The target was phage baseplate assembly protein W.

Target sequence: MSKPFLGIGVGFPINLDTKGDFQVAEYEESVRQSIVIILGTAKGERAMRPDFGCSIYDLVFEPNSPATAGKVSQAIQEALLFFEPRIDVIDVRVQSPIPEQMLVNIDYQVRATNNVFNLVYPFYLEGSAG

Starting minibinder sequence: SLLKELVDVVEDAVEKIEDKDVKKKAKELRDEIKEAYKNIESKEDIVKFEILGYEFAYHLFQNGYNDLAMDTKDSDLQVYYYYNN

Modelled complex:
Amino acid sequence: MSKPFLGIGVGFPINLDTKGDFQVAEYEESVRQSIVIILGTAKGERAMRPDFGCSIYDLVFEPNSPATAGKVSQAIQEALLFFEPRIDVIDVRVQSPIPEQMLVNIDYQVRATNNVFNLVYPFYLEGSAG
Amino acid sequence: SLLKELVDVVEDAVEKIEDKDVKKKAKELRDEIKEAYKNIESKEDIVKFEILGYEFAYHLFQNGYNDLAMDTKDSDLQVYYYYNN
Repeated sequence: MSKPFLGIGVGFPINLDTKGDFQVAEYEESVRQSIVIILGTAKGERAMRPDFGCSIYDLVFEPNSPATAGKVSQAIQEALLFFEPRIDVIDVRVQSPIPEQMLVNIDYQVRATNNVFNLVYPFYLEGSAG
Repeated sequence: SLLKELVDVVEDAVEKIEDKDVKKKAKELRDEIKEAYKNIESKEDIVKFEILGYEFAYHLFQNGYNDLAMDTKDSDLQVYYYYNN
């Protein structure tokens, strides 16, 4: 019956400007989409834009080690710093649930809205056996 | 202008898409981008224009047109820097 915190519906206006809320959601989704593009692009893939993208793909043949995880984290932070100016990166954490996979947890804050988000990006190592 | 440059990048990208279904959606987004460009009067309109540019880039990226997505993203980024710096 009763809820412990009873925080929902405490008398805030329900007629907030939904146009502003819709634009905020579209803006924040565009940020997430941009991050996915940046992280999914290898540097040097474009002849006319050799520095755009993320350098994590230079690391695909390295062993799955703490040193490699640090390089992955650094590469992601650098790419987002240069190519997604609408955010501040709060933290980048790398986990390796299996030897071939790094799960990269990225916490970021959208500057214009001050909202914080988490994105999990899977990154796969190819050549650890060879 | 940088705004017109984004429109031009989007137009060029649409012409390079070979997949019929991908191209159809890209044309719809291109038309939205062109309409947004014509109606820019405020900073809010520029933000909406930028969001459409990112949506166009994401459509291309999701469909394997990574080079075209990067062209669009780079142009969209330049718009952001000009109007927010």

All structures and binding outcomes described here were predicted, and none was tested by experiment.

With E55K in place, predicted binding was stronger than for the starting design. Both glutamate and lysine at this position in binder helix 3 only grazed target Q33, so the contacts did not explain the gain. The candidate became the working design.

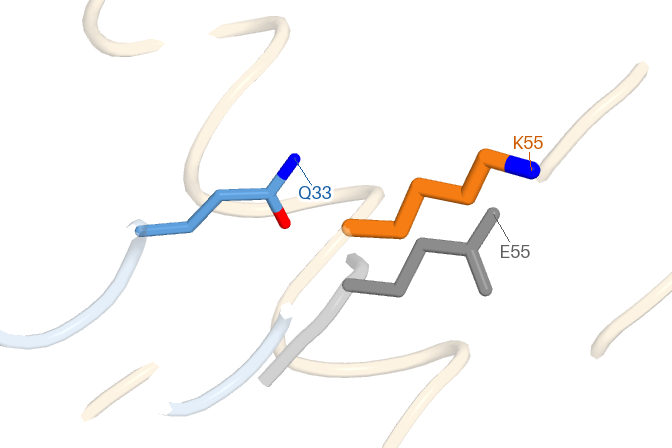
E55K beside target Q33, with the old side chain in gray, the new one in orange and target residues in blue. Throughout, dashed lines are the polar contacts of just the one model drawn; the discussion ignores those that don't recur across predictions.

Following Y81R, the binder was predicted to bind more strongly. In helix 4, tyrosine had rested against target P85, whereas arginine formed a hydrogen bond to the backbone of target F82. A long, flexible donor probably suited this site because it could reach a main-chain carbonyl. The change was retained.

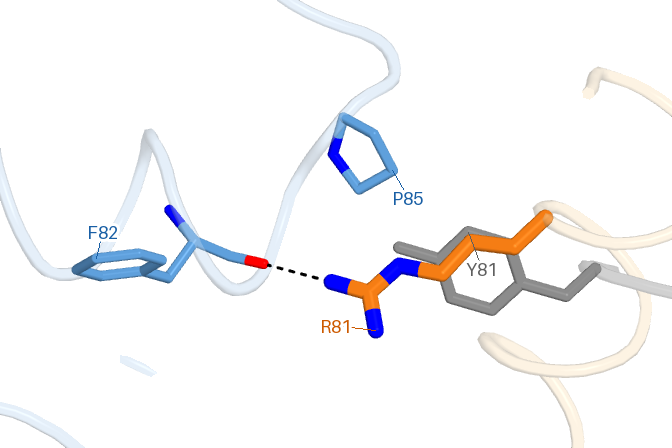
Y81R with target F82 and P85.

Y58V was expected to compromise binding severely. The tyrosine, in helix 3, had lain against Q33, V36 and I37 on a target helix, and with valine the binder could not be placed reliably. The short, branched side chain probably could not cover that surface, and Y58 was kept.

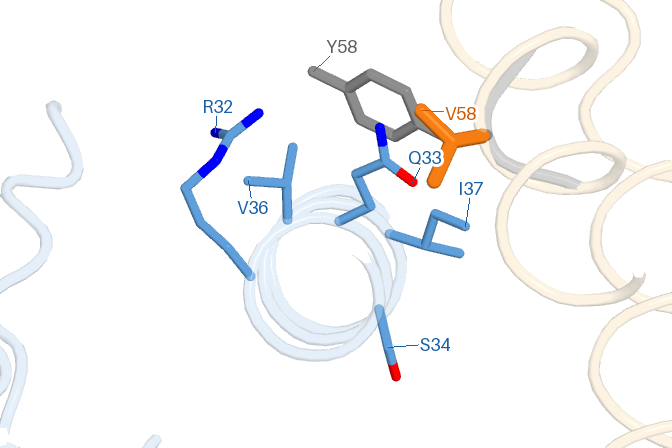
Y58V, superimposed on the earlier design's pose, with target R32, Q33, S34, V36 and I37.

Computed binding, given Y58S, dropped sharply. No dependable model of the complex emerged, and the change was discarded. Small, polar serine presumably offered little to the hydrophobic target residues V36 and I37 that the ring had covered.

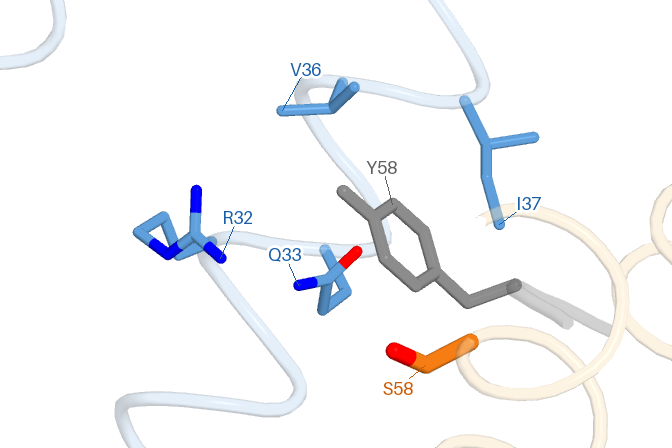
Y58S with target R32, Q33, V36 and I37.

With Y58F in place, modelled binding was about the same as for the working design. Phenylalanine preserved the contacts with target Q33, V36 and I37, while binder K43 gained one with target P13. The aromatic ring thus appeared to matter more than the hydroxyl. The working design kept tyrosine.

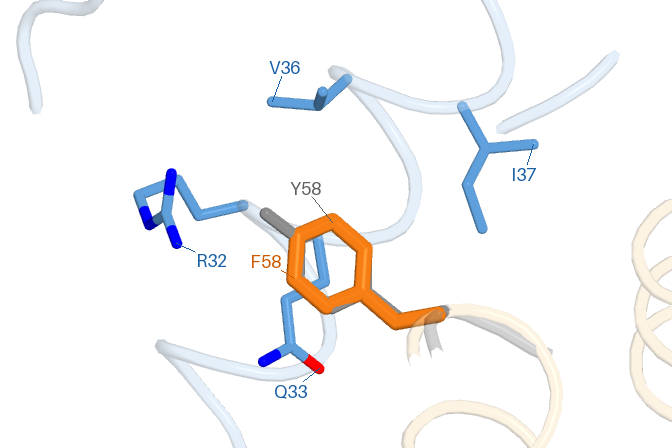
Y58F with target R32, Q33, V36 and I37.

Following K43W, the binder was expected to bind about as strongly as before. This helix 3 lysine had no stable target contact in the working design, whereas tryptophan lay against target P13 and hydrogen-bonded to its backbone. The added contacts brought no evident benefit, and the change was not adopted.

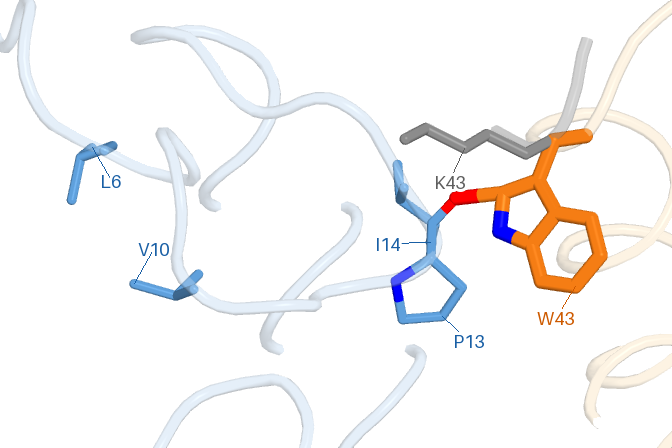
K43W with target L6, V10, P13 and I14.

L77F was predicted to impair binding. Leucine in helix 4 had fitted against target F83 and P85, but phenylalanine retained only P85, and binder K73 lost its hydrogen bond to the target F83 backbone. The larger, rigid ring may have disturbed the local fit, and leucine stayed.

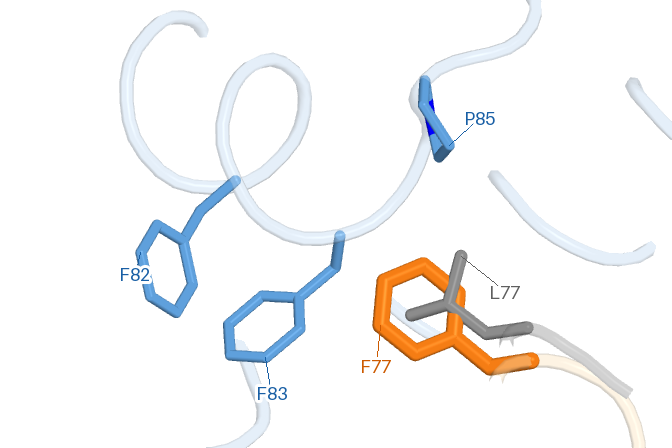
L77F with target F82, F83 and P85.

Predicted binding stayed level with D67E. Aspartate in helix 4 had lain against target R46 and formed a salt bridge with it, while the longer glutamate only brushed target E45, R46 and A47. The contacts did not reveal why this loss was tolerated. D67 remained.

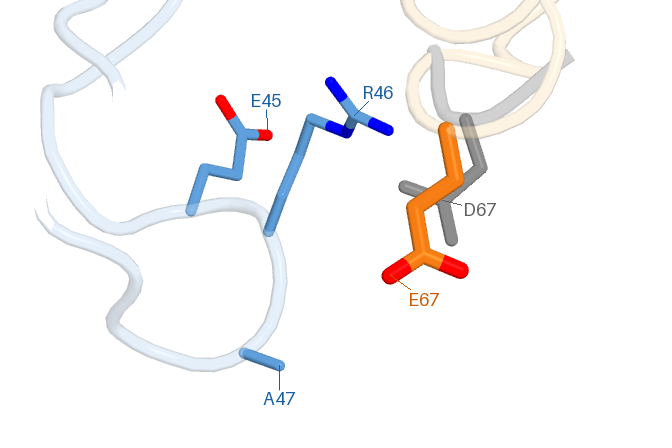
D67E with target E45, R46 and A47.

With Y58L in place, computed binding was far weaker than for the working design. The candidate had no credible bound orientation and was set aside. Hydrophobicity alone seemed unable to replace a flat ring over target Q33, V36 and I37.

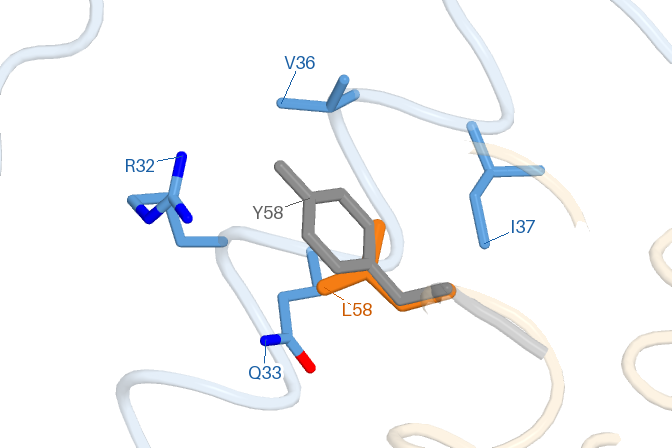
Y58L, superimposed on the earlier design's pose, with target R32, Q33, V36 and I37.

Following N66K, the binder was predicted to bind more strongly. Asparagine in helix 4 had made glancing contact with target E45, and lysine lightly touched both G40 and E45. A positive charge near that glutamate may have helped, although no salt bridge appeared. N66K joined E55K/Y81R in the working design.

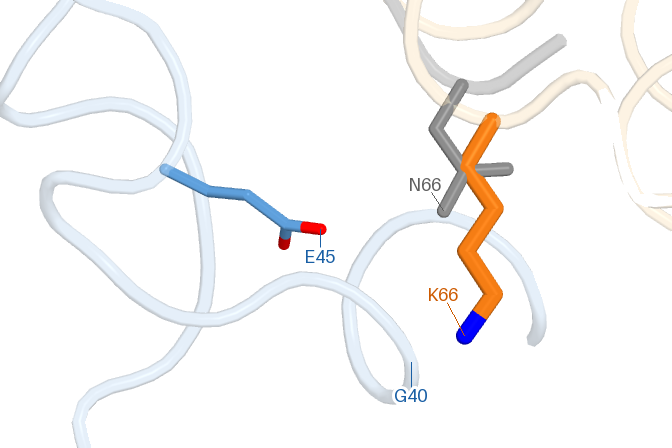
N66K with target G40 and E45.

N84I was expected to compromise binding. Neither asparagine nor isoleucine, at the end of helix 4, engaged the target consistently, leaving the decline unexplained by contacts. The change was rejected.

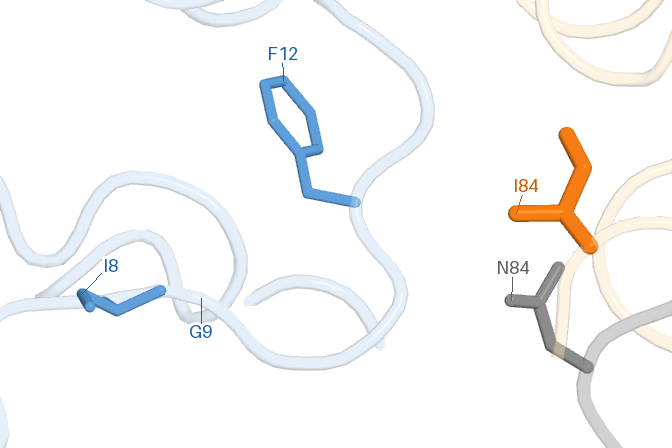
N84I with target I8, G9 and F12.

Modelled binding, given Y58L in the design now carrying K66, again fell steeply. The ring's contacts with target Q33, V36 and I37 gave way to an uncertain placement of the whole binder. The added lysine apparently could not compensate, and Y58 was kept.

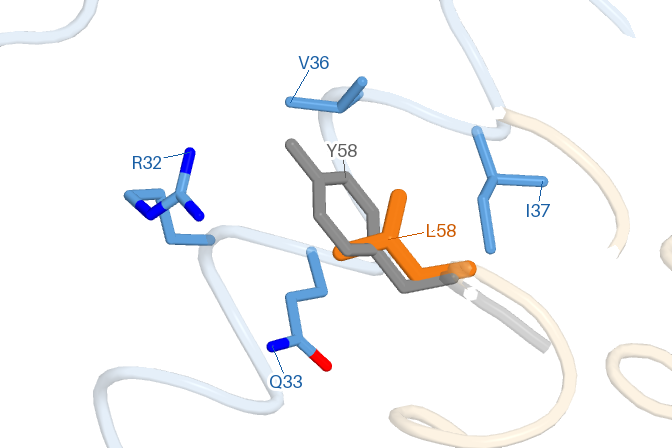
Y58L with target R32, Q33, V36 and I37.

With N84H in place, predicted binding roughly matched that of the working design. Histidine, like asparagine, made no lasting target contact, although binder E44 came to rest against target I14. This position may have tolerated polar residues better than isoleucine, but histidine was not carried forward.

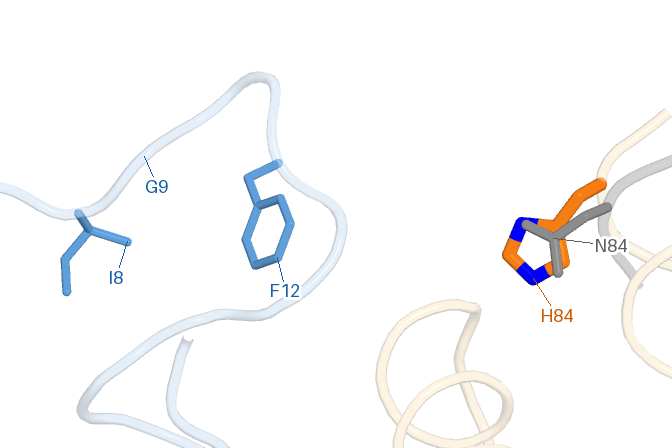
N84H with target I8, G9 and F12.

Following R81W, the binder was predicted to bind more weakly. Arginine's hydrogen bond to the target F82 backbone disappeared, and tryptophan merely skimmed target P85. The binder also shifted, and its D74 no longer lay against target R49. As with the original tyrosine, a ring seemed less suitable here than arginine, which was retained.

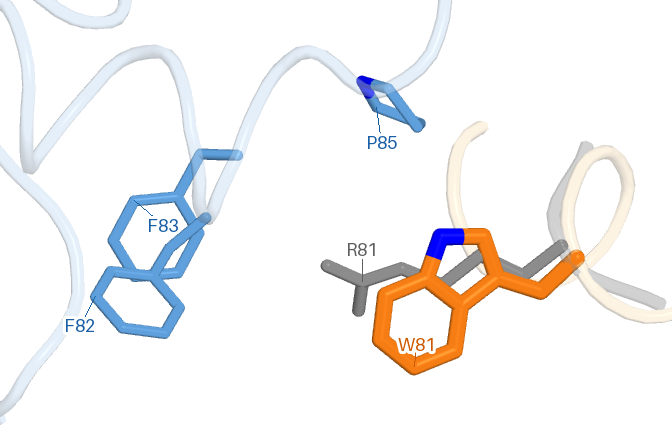
R81W with target F82, F83 and P85.

E5R was expected to leave binding essentially untouched. Glutamate in helix 1 had no regular partner on the target, and arginine brought a positive charge close to target R49. Any repulsion was apparently too small to matter. The working design kept E5.

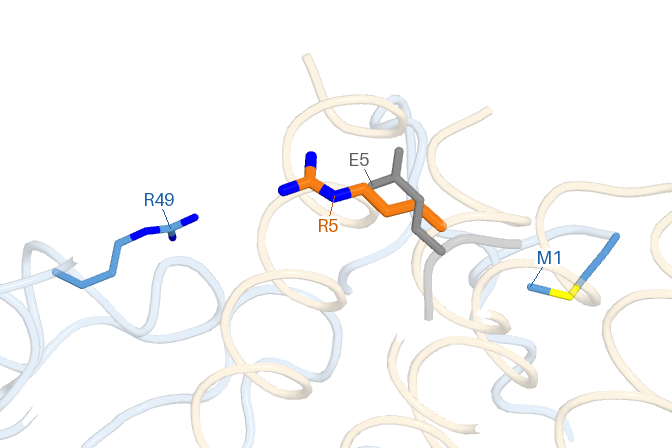
E5R with target M1 and R49.

Computed binding held steady with N85K. The binder's C-terminal loop residue made no persistent target contact in either form. Binder K73 gained a contact with target I37 without evident advantage, and the change was not adopted.

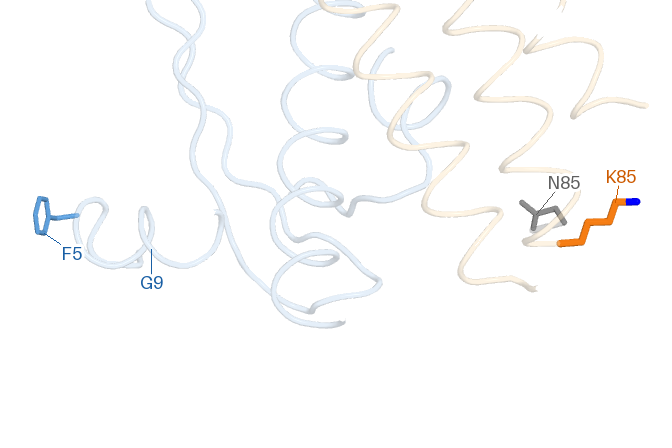
N85K with target F5 and G9.

With Q78A in place, modelled binding was about the same as for the working design. Glutamine in helix 4 had only grazed target R49, and alanine made no sustained contact, suggesting that the longer side chain contributed little. Q78 nevertheless remained.

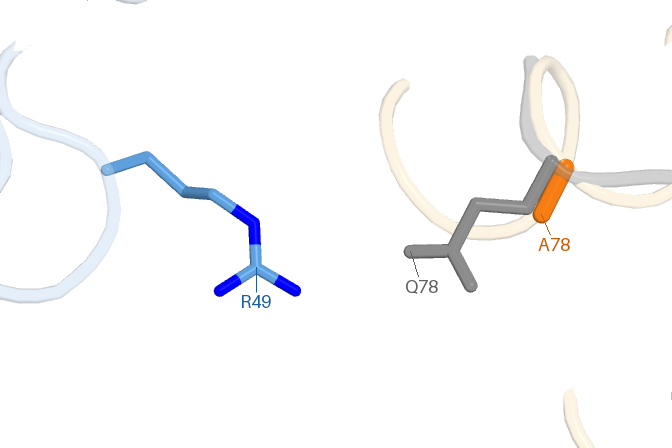
Q78A with target R49.

Following Y58R, the binder was expected to bind far more weakly. No reliable complex was obtained, and the change was discarded. Despite its size, arginine probably made a poor substitute for the ring, bringing a charge toward hydrophobic V36 and I37 and positively charged R32 on the target.

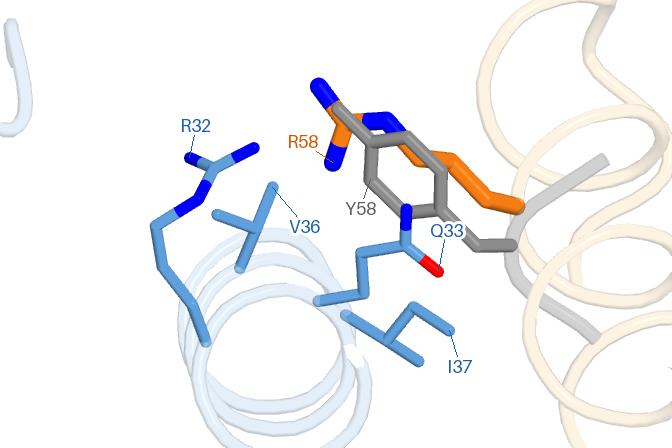
Y58R with target R32, Q33, V36 and I37.

K73A was predicted to improve binding greatly. Lysine in helix 4 had contacted target S34, I38 and F52, with hydrogen bonds to S34 and the F83 backbone. Alanine instead sat against target I37 and F52, and the binder shifted position. Accommodating a long, charged side chain among hydrophobic residues may have cost more than its hydrogen bonds returned, while a methyl group may have allowed a better fit. The change was retained.

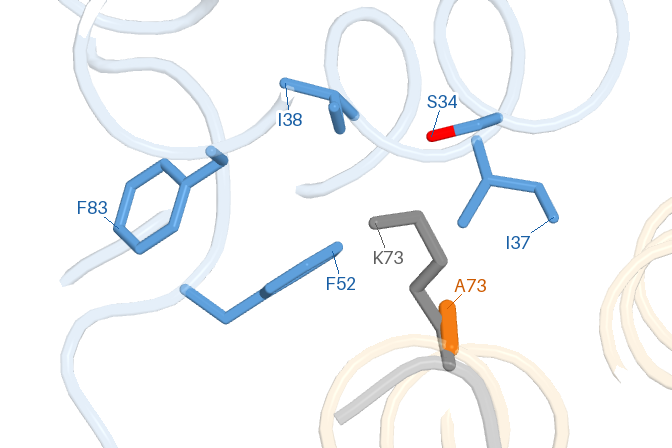
K73A with target S34, I37, I38, F52 and F83.

The best design overall carried E55K/N66K/K73A/Y81R. Its predicted binding was far stronger than that of the starting design, and its interface was modelled with confidence.

Final sequence: SLLKELVDVVEDAVEKIEDKDVKKKAKELRDEIKEAYKNIESKEDIVKFEILGYKFAYHLFQNGYKDLAMDTADSDLQVYRYYNN

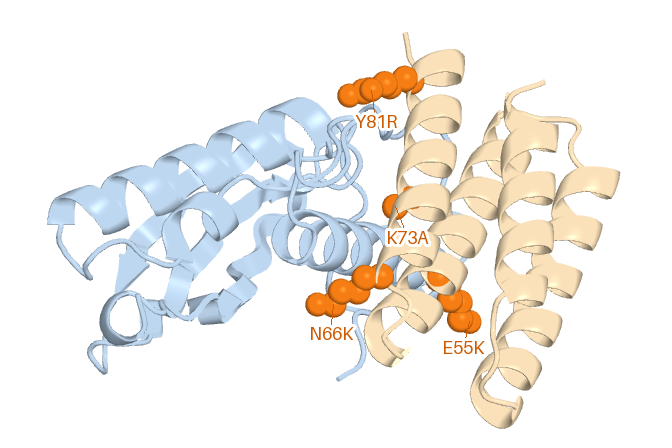
The whole final complex, with the target in pale blue, the binder in pale orange and side chains that differ from the start as orange spheres.

Taken together, the predictions favored a largely hydrophobic face formed by binder helices 3 and 4. Position 58 needed an aromatic ring over target Q33, V36 and I37. Tyrosine, which also hydrogen-bonded to target R32 in the final model, and phenylalanine both served. Position 73 favored small, nonpolar alanine against target I37 and F52, and position 77 favored leucine against target F83 and P85. Binder V47, I51, Y54, F61, M70 and Y80 extended this face, although none was varied.

Around that core, the predictions favored arginine at binder position 81, reaching the target F82 backbone, and lysines at 55 and 66, whose benefit was less readily explained. Binder D67 paired with target R46, but that salt bridge appeared dispensable. The substitutions to avoid were valine, leucine, serine or arginine at 58, bulky rings at 77 and 81, and isoleucine at 84. Lysine at 73 was also disfavored despite its hydrogen bonds, suggesting that a side chain's fit to its surroundings mattered more than how many partners it touched.